The target was a DUF4180 domain-containing protein from Deinococcus.

Its sequence: MRSTPLMPTIRTAADLGLRLRTAADIPDLIGAAYGADSVILHADDLAPEFLDLRSGLLGELFQKATNYRLPLALVLADTDAYGPRFSELALEHRQHPLICFFDSEEAARAWLERV

The starting minibinder: SEEELSEEEWEEIKEKLEKIAEIFEEVSELLPDNEKLQIKIAMFLDYIEHVKNREGRRLEYFKRILRILRDYLFPQLEEEDRERAEEKLDEIVN

Co-folded model of the target and the binder:
């Protein structure tokens, strides 16, 4: 009998009981998402250091998600609020096959259902 | 919120994780045509290595790895393969 769901299983960091504060949280998120097809991260799920591109933490997260082909949607009300380099990062990802930025969870879910 | 294990307790956990990694590899060999699963198993093996080298010695990390096997990987095996894998895991955990 088929066990594969018709719709992808999408999990938020809150669903997984996690926030991303340090580099060690990246593999913890990956492990906690074992049954998920994709993950949504909201701004409140990320410590300020992750949103500061000088830390390299967001880059590490993106590399892991890409390596394991885990679709990742970031929901941020205004990417411009985090500075011009962050806006450039979001723009660079507008057509990325696995990692995109959205201003609402609804938009993120719609995209994740198509990836 | 979970207390850290002693260094001695953690070494026992790491020894168990080494044997558990073999079970992950065996599941991979039993389901070679499932490409999504192969990527996930590679991810889980990397996660096991991360846990073994993590400074925090928390039992919850070990429990999560057990849930991956029991709740995600073993249900994908045919009955006979699943029974053998579960028996092997029980011998490691006990």
């Amino acid at each position: 009998m088929r066990s594969t769901p018709l719709m992808p299983t999408i999990r938020t960091a809150a669903d997984l009981g996690l926030r991303l504060r340090t580099a060690a949280d990246i593999p913890d998120l990956i492990g906690a998402a074992y049954g998920a097809d994709s993950v949504i991260l909201h701004a409140d799920d990320l410590a300020p250091e992750f949103l500061d591109l000088r830390s390299g933490l967001l880059g590490e997260l993106f590399q892991k998600a890409t390596n394991y082909r885990l679709p990742l949607a970031l929901v941020l009300a205004d990417t411009d609020a985090y500075g011009p380099r962050f806006s450039e990062l979001a723009l660079e990802h507008r057509q990325h096959p696995l990692i995109c930025f959205f201003d609402s969870e609804e938009a993120a879910r719609a995209w994740l259902e198509r990836v | 919120s979970e207390e850290e294990l002693s260094e001695e307790e953690w070494e026992e956990i790491k020894e168990k994780l080494e044997k558990i990694a073999e079970i992950f590899e065996e599941v991979s060999e039993l389901l070679p045509d499932n490409e999504k699963l192969q990527i996930k198993i590679a991810m889980f093996l990397d996660y096991i290595e991360h846990v073994k080298n993590r400074e925090g010695r928390r039992l919850e990390y070990f429990k999560r790895i057990l849930r991956i096997l029991r709740d995600y990987l073993f249900p994908q095996l045919e009955e006979e393969d699943r029974e053998r894998a579960e028996e092997k895991l029980d011998e490691i955990v006990n």

Every structure and binding effect described here, however plausible, was predicted rather than measured.

The first design carried I68N and ranked far lower than the starting binder, which remained the incumbent. Ile68, on the binder's third helix, had rested against the target's Tyr34. With asparagine there, no reliable binding arrangement emerged. A polar amide was probably a poor substitute for a hydrocarbon side chain beside that aromatic ring.

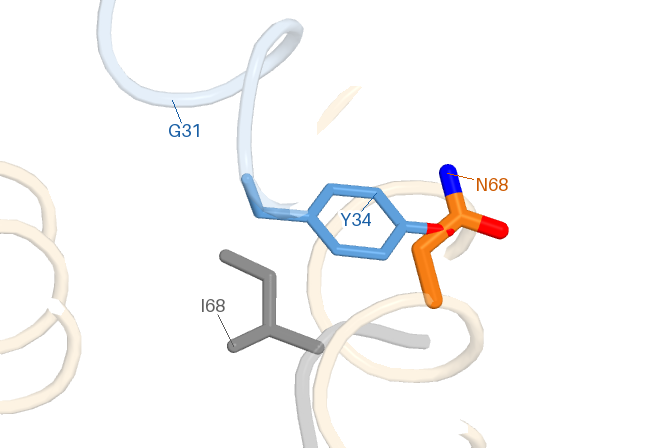
I68N laid onto the earlier design's pose, with the old side chain in gray, the new one in orange and target Gly31 and Tyr34 in blue. Here and below, any dashes link polar atoms that lie close in one sampled model; the text follows the consensus of the predictions, so the two can differ.

F44V, on the binder's second helix, was predicted to be tolerated, with too little change to replace the incumbent. Valine touched target Tyr34 just as phenylalanine had. Binder Lys40 and Met43 now leaned on that tyrosine too, and binder Asp46 formed a salt bridge with target Lys64. These adjustments may have made up for the smaller side chain.

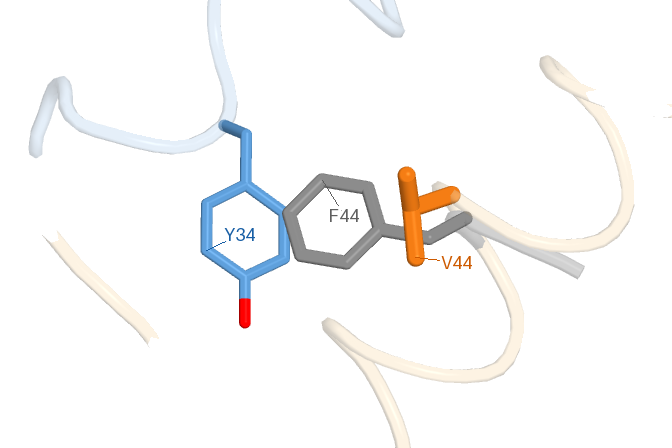
F44V beside target Tyr34.

With R64H, computed binding stayed about level, and the incumbent stood. Arg64, on the binder's third helix, had lain against target Ala32, and histidine covered both Ala32 and Gly31. Elsewhere, binder Lys40 lost its hydrogen bond to the backbone of target Ala36. Apparently either side chain could cover this patch of small residues.

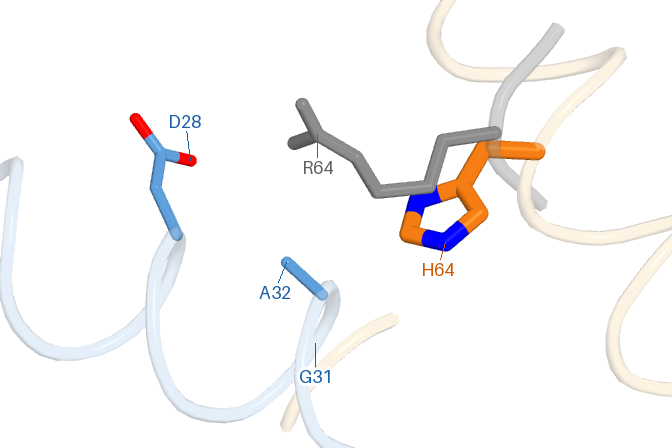
R64H with target Asp28, Gly31 and Ala32.

Y47E came out far behind in the prediction and was dropped. From the second helix, binder Tyr47 had lain across target Pro27 and Gly31, whereas the glutamate design could not be placed on the target with confidence. Proline and glycine offer a surface that suits a flat ring, and they supply no positive charge to compensate for burying a carboxylate, which plausibly explained the loss.

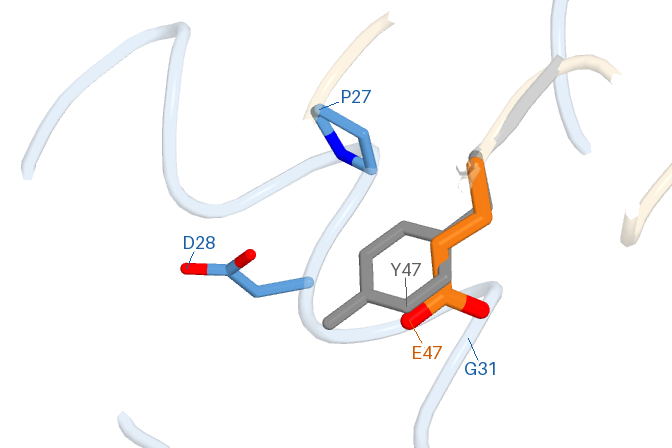
Y47E near target Pro27, Asp28 and Gly31.

The H50V design ranked about even with the incumbent and was not kept. His50, on the binder's second helix, had touched target Ala24 and Pro27 and hydrogen-bonded to Asp28. Valine retained only the proline contact, while binder Tyr47 picked up a hydrogen bond to Asp28. So the histidine's polar character seemed dispensable.

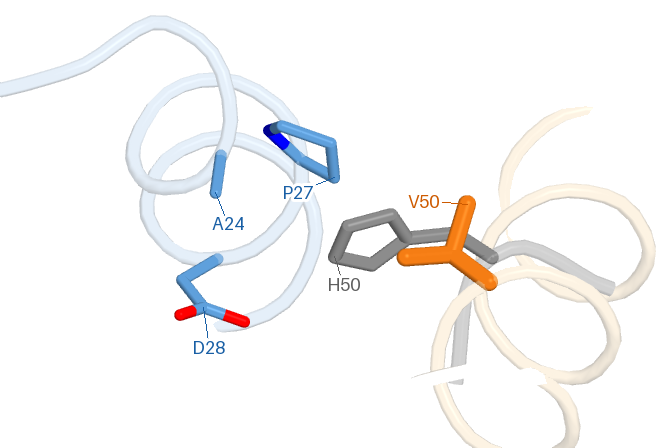
H50V with target Ala24, Pro27 and Asp28.

Computed binding went down with Y72R, so the tyrosine stayed. On the third helix, binder Tyr72 had covered Tyr34 and Gly35 in a target loop. The arginine design gave no dependable model of the complex. A flexible, charged side chain presumably matched that loop less well than an aromatic ring did.

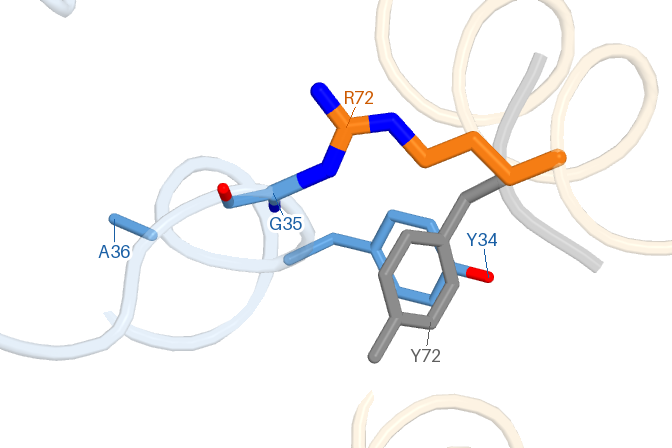
Y72R beside target Tyr34, Gly35 and Ala36.

I39Q was predicted to be damaging and was set aside. Ile39, on the binder's second helix, had nestled against target Tyr68 and Arg69, but glutamine made no lasting contact. Farther along, binder His50 let go of target Ala24 and Asp28, although binder Arg64 gained a salt bridge to Asp28. The likely lesson was that position 39 benefited from a nonpolar surface.

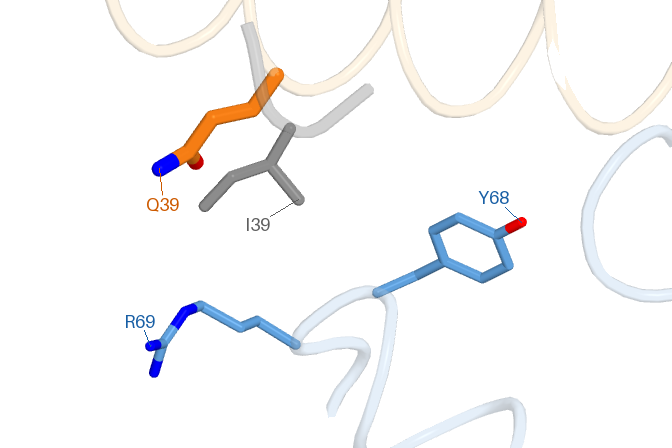
I39Q with target Tyr68 and Arg69.

M43F ranked higher, and this design became the incumbent. Met43, in the binder's second helix, had sat against target Ile30 and Tyr68. Phenylalanine kept both partners and reached Asn67 as well. Its binder neighbours rearranged: Ile39 and Asp46 lost hold of target Tyr68 while Lys40 met it, Phe44 reached target Ile30, and Tyr47 hydrogen-bonded to target Asp28. A broad, rigid ring may have filled this largely hydrophobic spot better than flexible methionine.

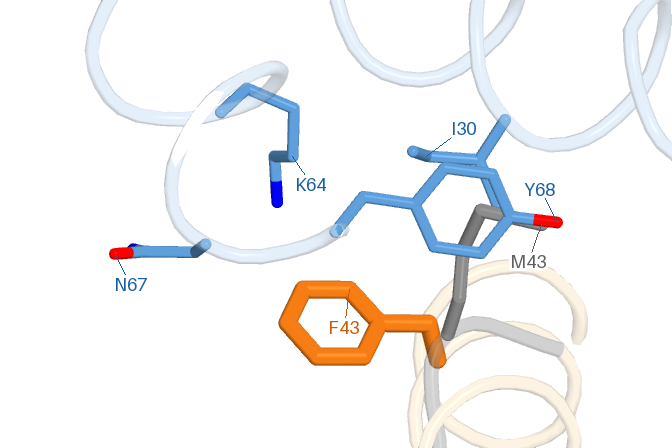
M43F among target Ile30, Lys64, Asn67 and Tyr68.

Added to that incumbent, K40W came out behind in the prediction and was discarded. Lys40, on the binder's second helix, had touched target Tyr68, whereas tryptophan lay against Ile30 and Tyr34. Some neighbouring contacts formed, but binder Phe43, Phe44 and Tyr47 lost their newly acquired interactions with target Asn67, Ile30 and Asp28, respectively. Perhaps the bulky indole disturbed its neighbours more than it helped.

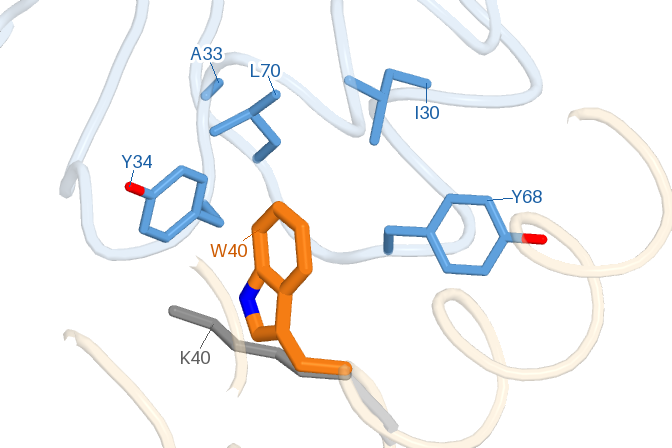
K40W with target Ile30, Ala33, Tyr34, Tyr68 and Leu70.

Y47E, now in the presence of M43F, sent computed binding sharply down and was not retained. Binder Tyr47 had been lying on target Pro27, Asp28 and Gly31 and hydrogen-bonding to the aspartate. Once again, glutamate left the binder without a convincing placement. Besides removing the ring, it probably brought a repelling negative charge close to Asp28.

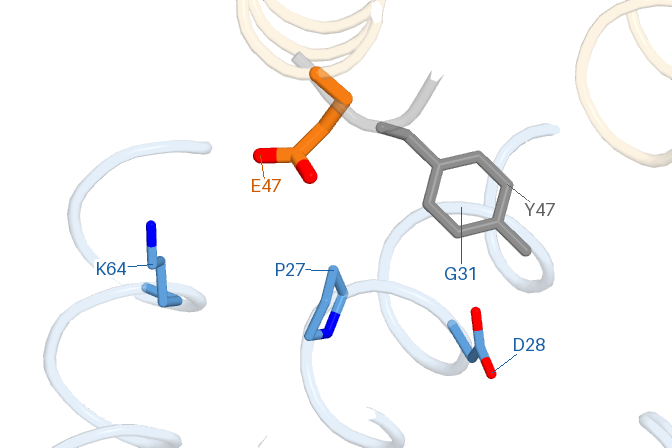
Y47E with target Pro27, Asp28, Gly31 and Lys64.

R54I ranked far lower, leaving the incumbent in place. Arg54, in a binder loop, had touched target Ala24 and formed salt bridges with Asp25 and Asp28. Isoleucine held on to none of them, and a new contact between binder Tyr61 and target Asp28 did not compensate. A short, nonpolar side chain seemed to have neither the reach nor the chemistry for this acidic patch.

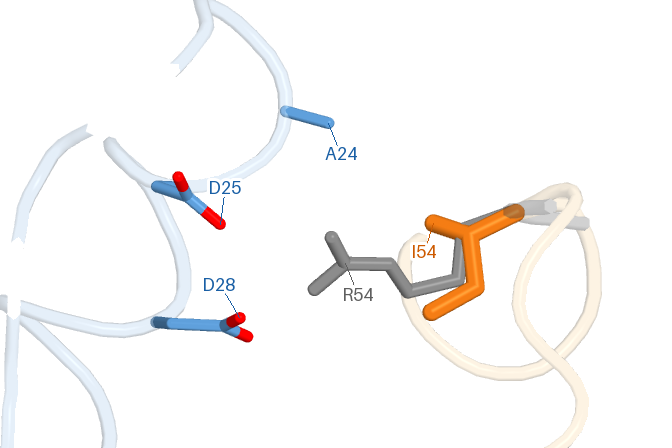
R54I near target Ala24, Asp25 and Asp28.

At the same loop position, R54S was predicted to be damaging, though less severely, and arginine stayed. Serine also failed to engage the target. Binder Asp46 and His50 gained hydrogen bonds, while Lys40, Phe43 and Phe44 each lost some packing. Being polar was evidently not enough to stand in for arginine.

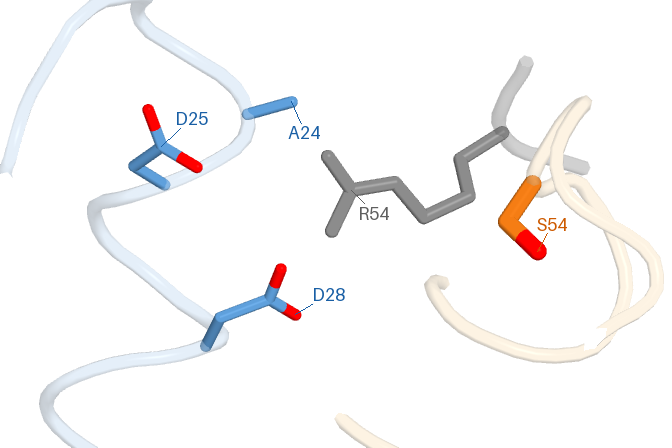
R54S near target Ala24, Asp25 and Asp28.

H50F came out far ahead in the prediction and joined M43F in a new incumbent. Binder His50 had touched target Ala24 and Pro27, with a hydrogen bond to the Ala24 backbone. Phenylalanine gave up that bond but still met both residues. Binder Phe43 spread onto target Pro27 and Gly31 and left Asn67, binder Ile39 replaced Lys40 against target Tyr68, and binder Phe44 parted from target Ile30. Recall that valine here had made little difference in the starting binder. Taken together, the results suggested that this spot rewarded a side chain that was both nonpolar and large.

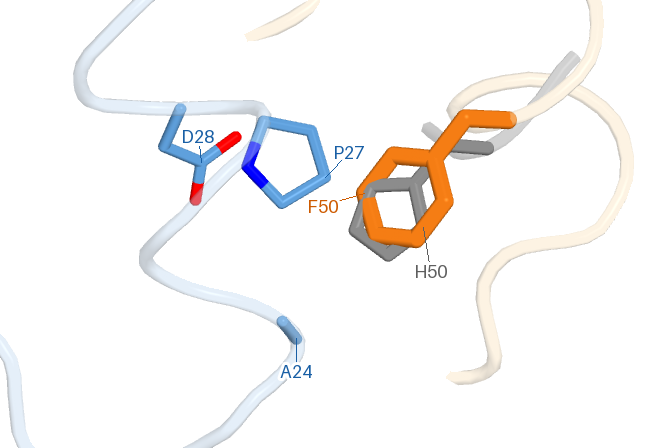
H50F with target Ala24, Pro27 and Asp28.

A42D left computed binding essentially unchanged and was not carried forward. Although position 42 lay on the binder's second helix, neither alanine nor aspartate made a persistent contact with the target, which was probably why the added charge mattered so little.

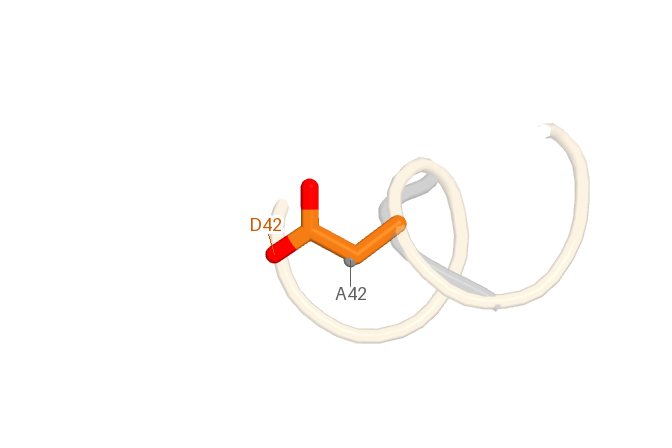
A42D, with no target residue close enough to be drawn.

The R54K mutation was predicted to be severely damaging, and the incumbent held. Notice that lysine preserved both the positive charge and the salt bridge to target Asp28, so the contacts did not explain this result. One possibility was that arginine's flat guanidinium group offered a reach and hydrogen-bonding geometry that lysine's amine could not match.

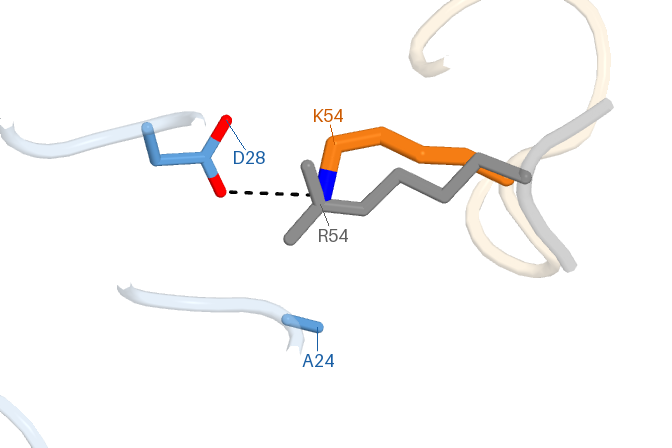
R54K beside target Ala24 and Asp28.

R54I, this time on the incumbent carrying H50F, ranked far lower and was dropped. The binder loop lost its salt bridge to target Asp28, isoleucine found no stable partner, and binder Tyr47 stopped packing against that aspartate. The extra phenylalanine had apparently not eased the dependence on arginine.

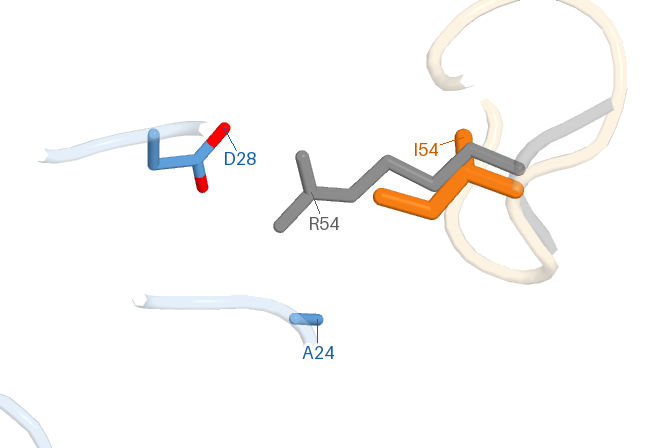
R54I beside target Ala24 and Asp28.

With Y61S, computed binding went up, and the design took over as incumbent. Tyr61, on the binder's third helix, had only grazed target Asp28, whereas serine hydrogen-bonded to it. Binder Asp46 also settled against target Tyr68, while binder Lys36 lost its salt bridge to target Asp37. The shorter side chain may have placed its hydroxyl at a better distance from the Asp28 carboxylate.

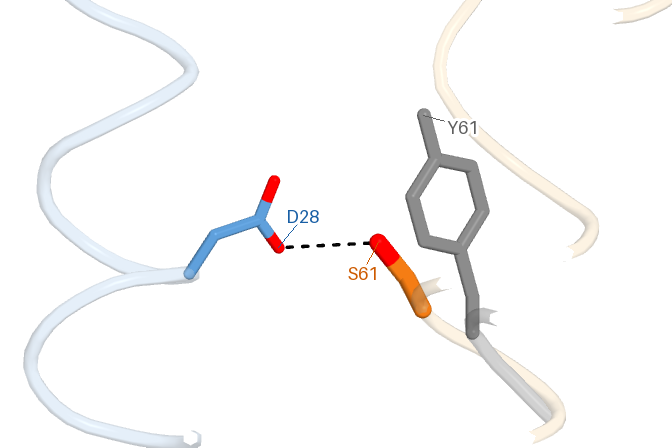
Y61S with target Asp28.

The best design overall was therefore M43F+H50F+Y61S, which ranked far higher than the starting binder and had a confidently predicted interface.

Its sequence: SEEELSEEEWEEIKEKLEKIAEIFEEVSELLPDNEKLQIKIAFFLDYIEFVKNREGRRLESFKRILRILRDYLFPQLEEEDRERAEEKLDEIVN

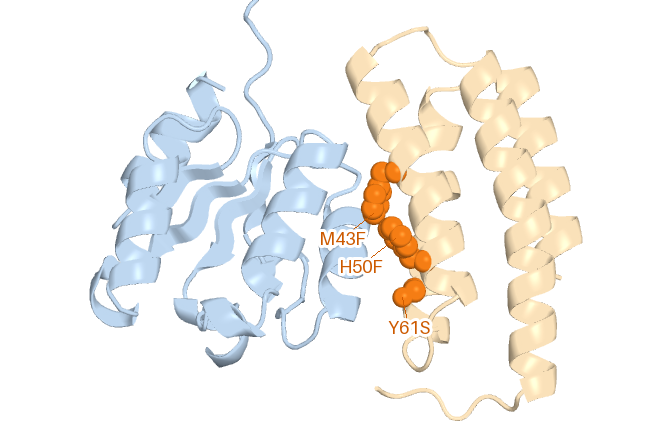
The whole final complex, with the target in pale blue, the binder in pale orange and the side chains of M43F+H50F+Y61S as orange spheres.

So what did this target want from a binder? The predictions favored a hydrophobic, largely aromatic stripe along the binder's second helix. In the final model, that meant Ile39 against target Tyr68 and Arg69, Phe43 against target Ile30, Gly31 and Tyr68, Tyr47 across target Pro27 and Gly31, and Phe50 on target Pro27. From the binder's third helix, they favored nonpolar Ile68 and aromatic Tyr72 against target Tyr34.

The polar side of the interface centred on target Asp28, which took salt bridges from binder Arg54 and Arg64 and hydrogen bonds from binder Tyr47 and Ser61. Here the predictions favored a small hydroxyl side chain at binder position 61 and specifically arginine at 54, while positions 42, 44 and 64 each tolerated the one substitution tried. They argued against polar amides at binder positions 39 and 68, tryptophan at 40, glutamate at 47 and arginine at 72, and against giving up Arg54, even for lysine.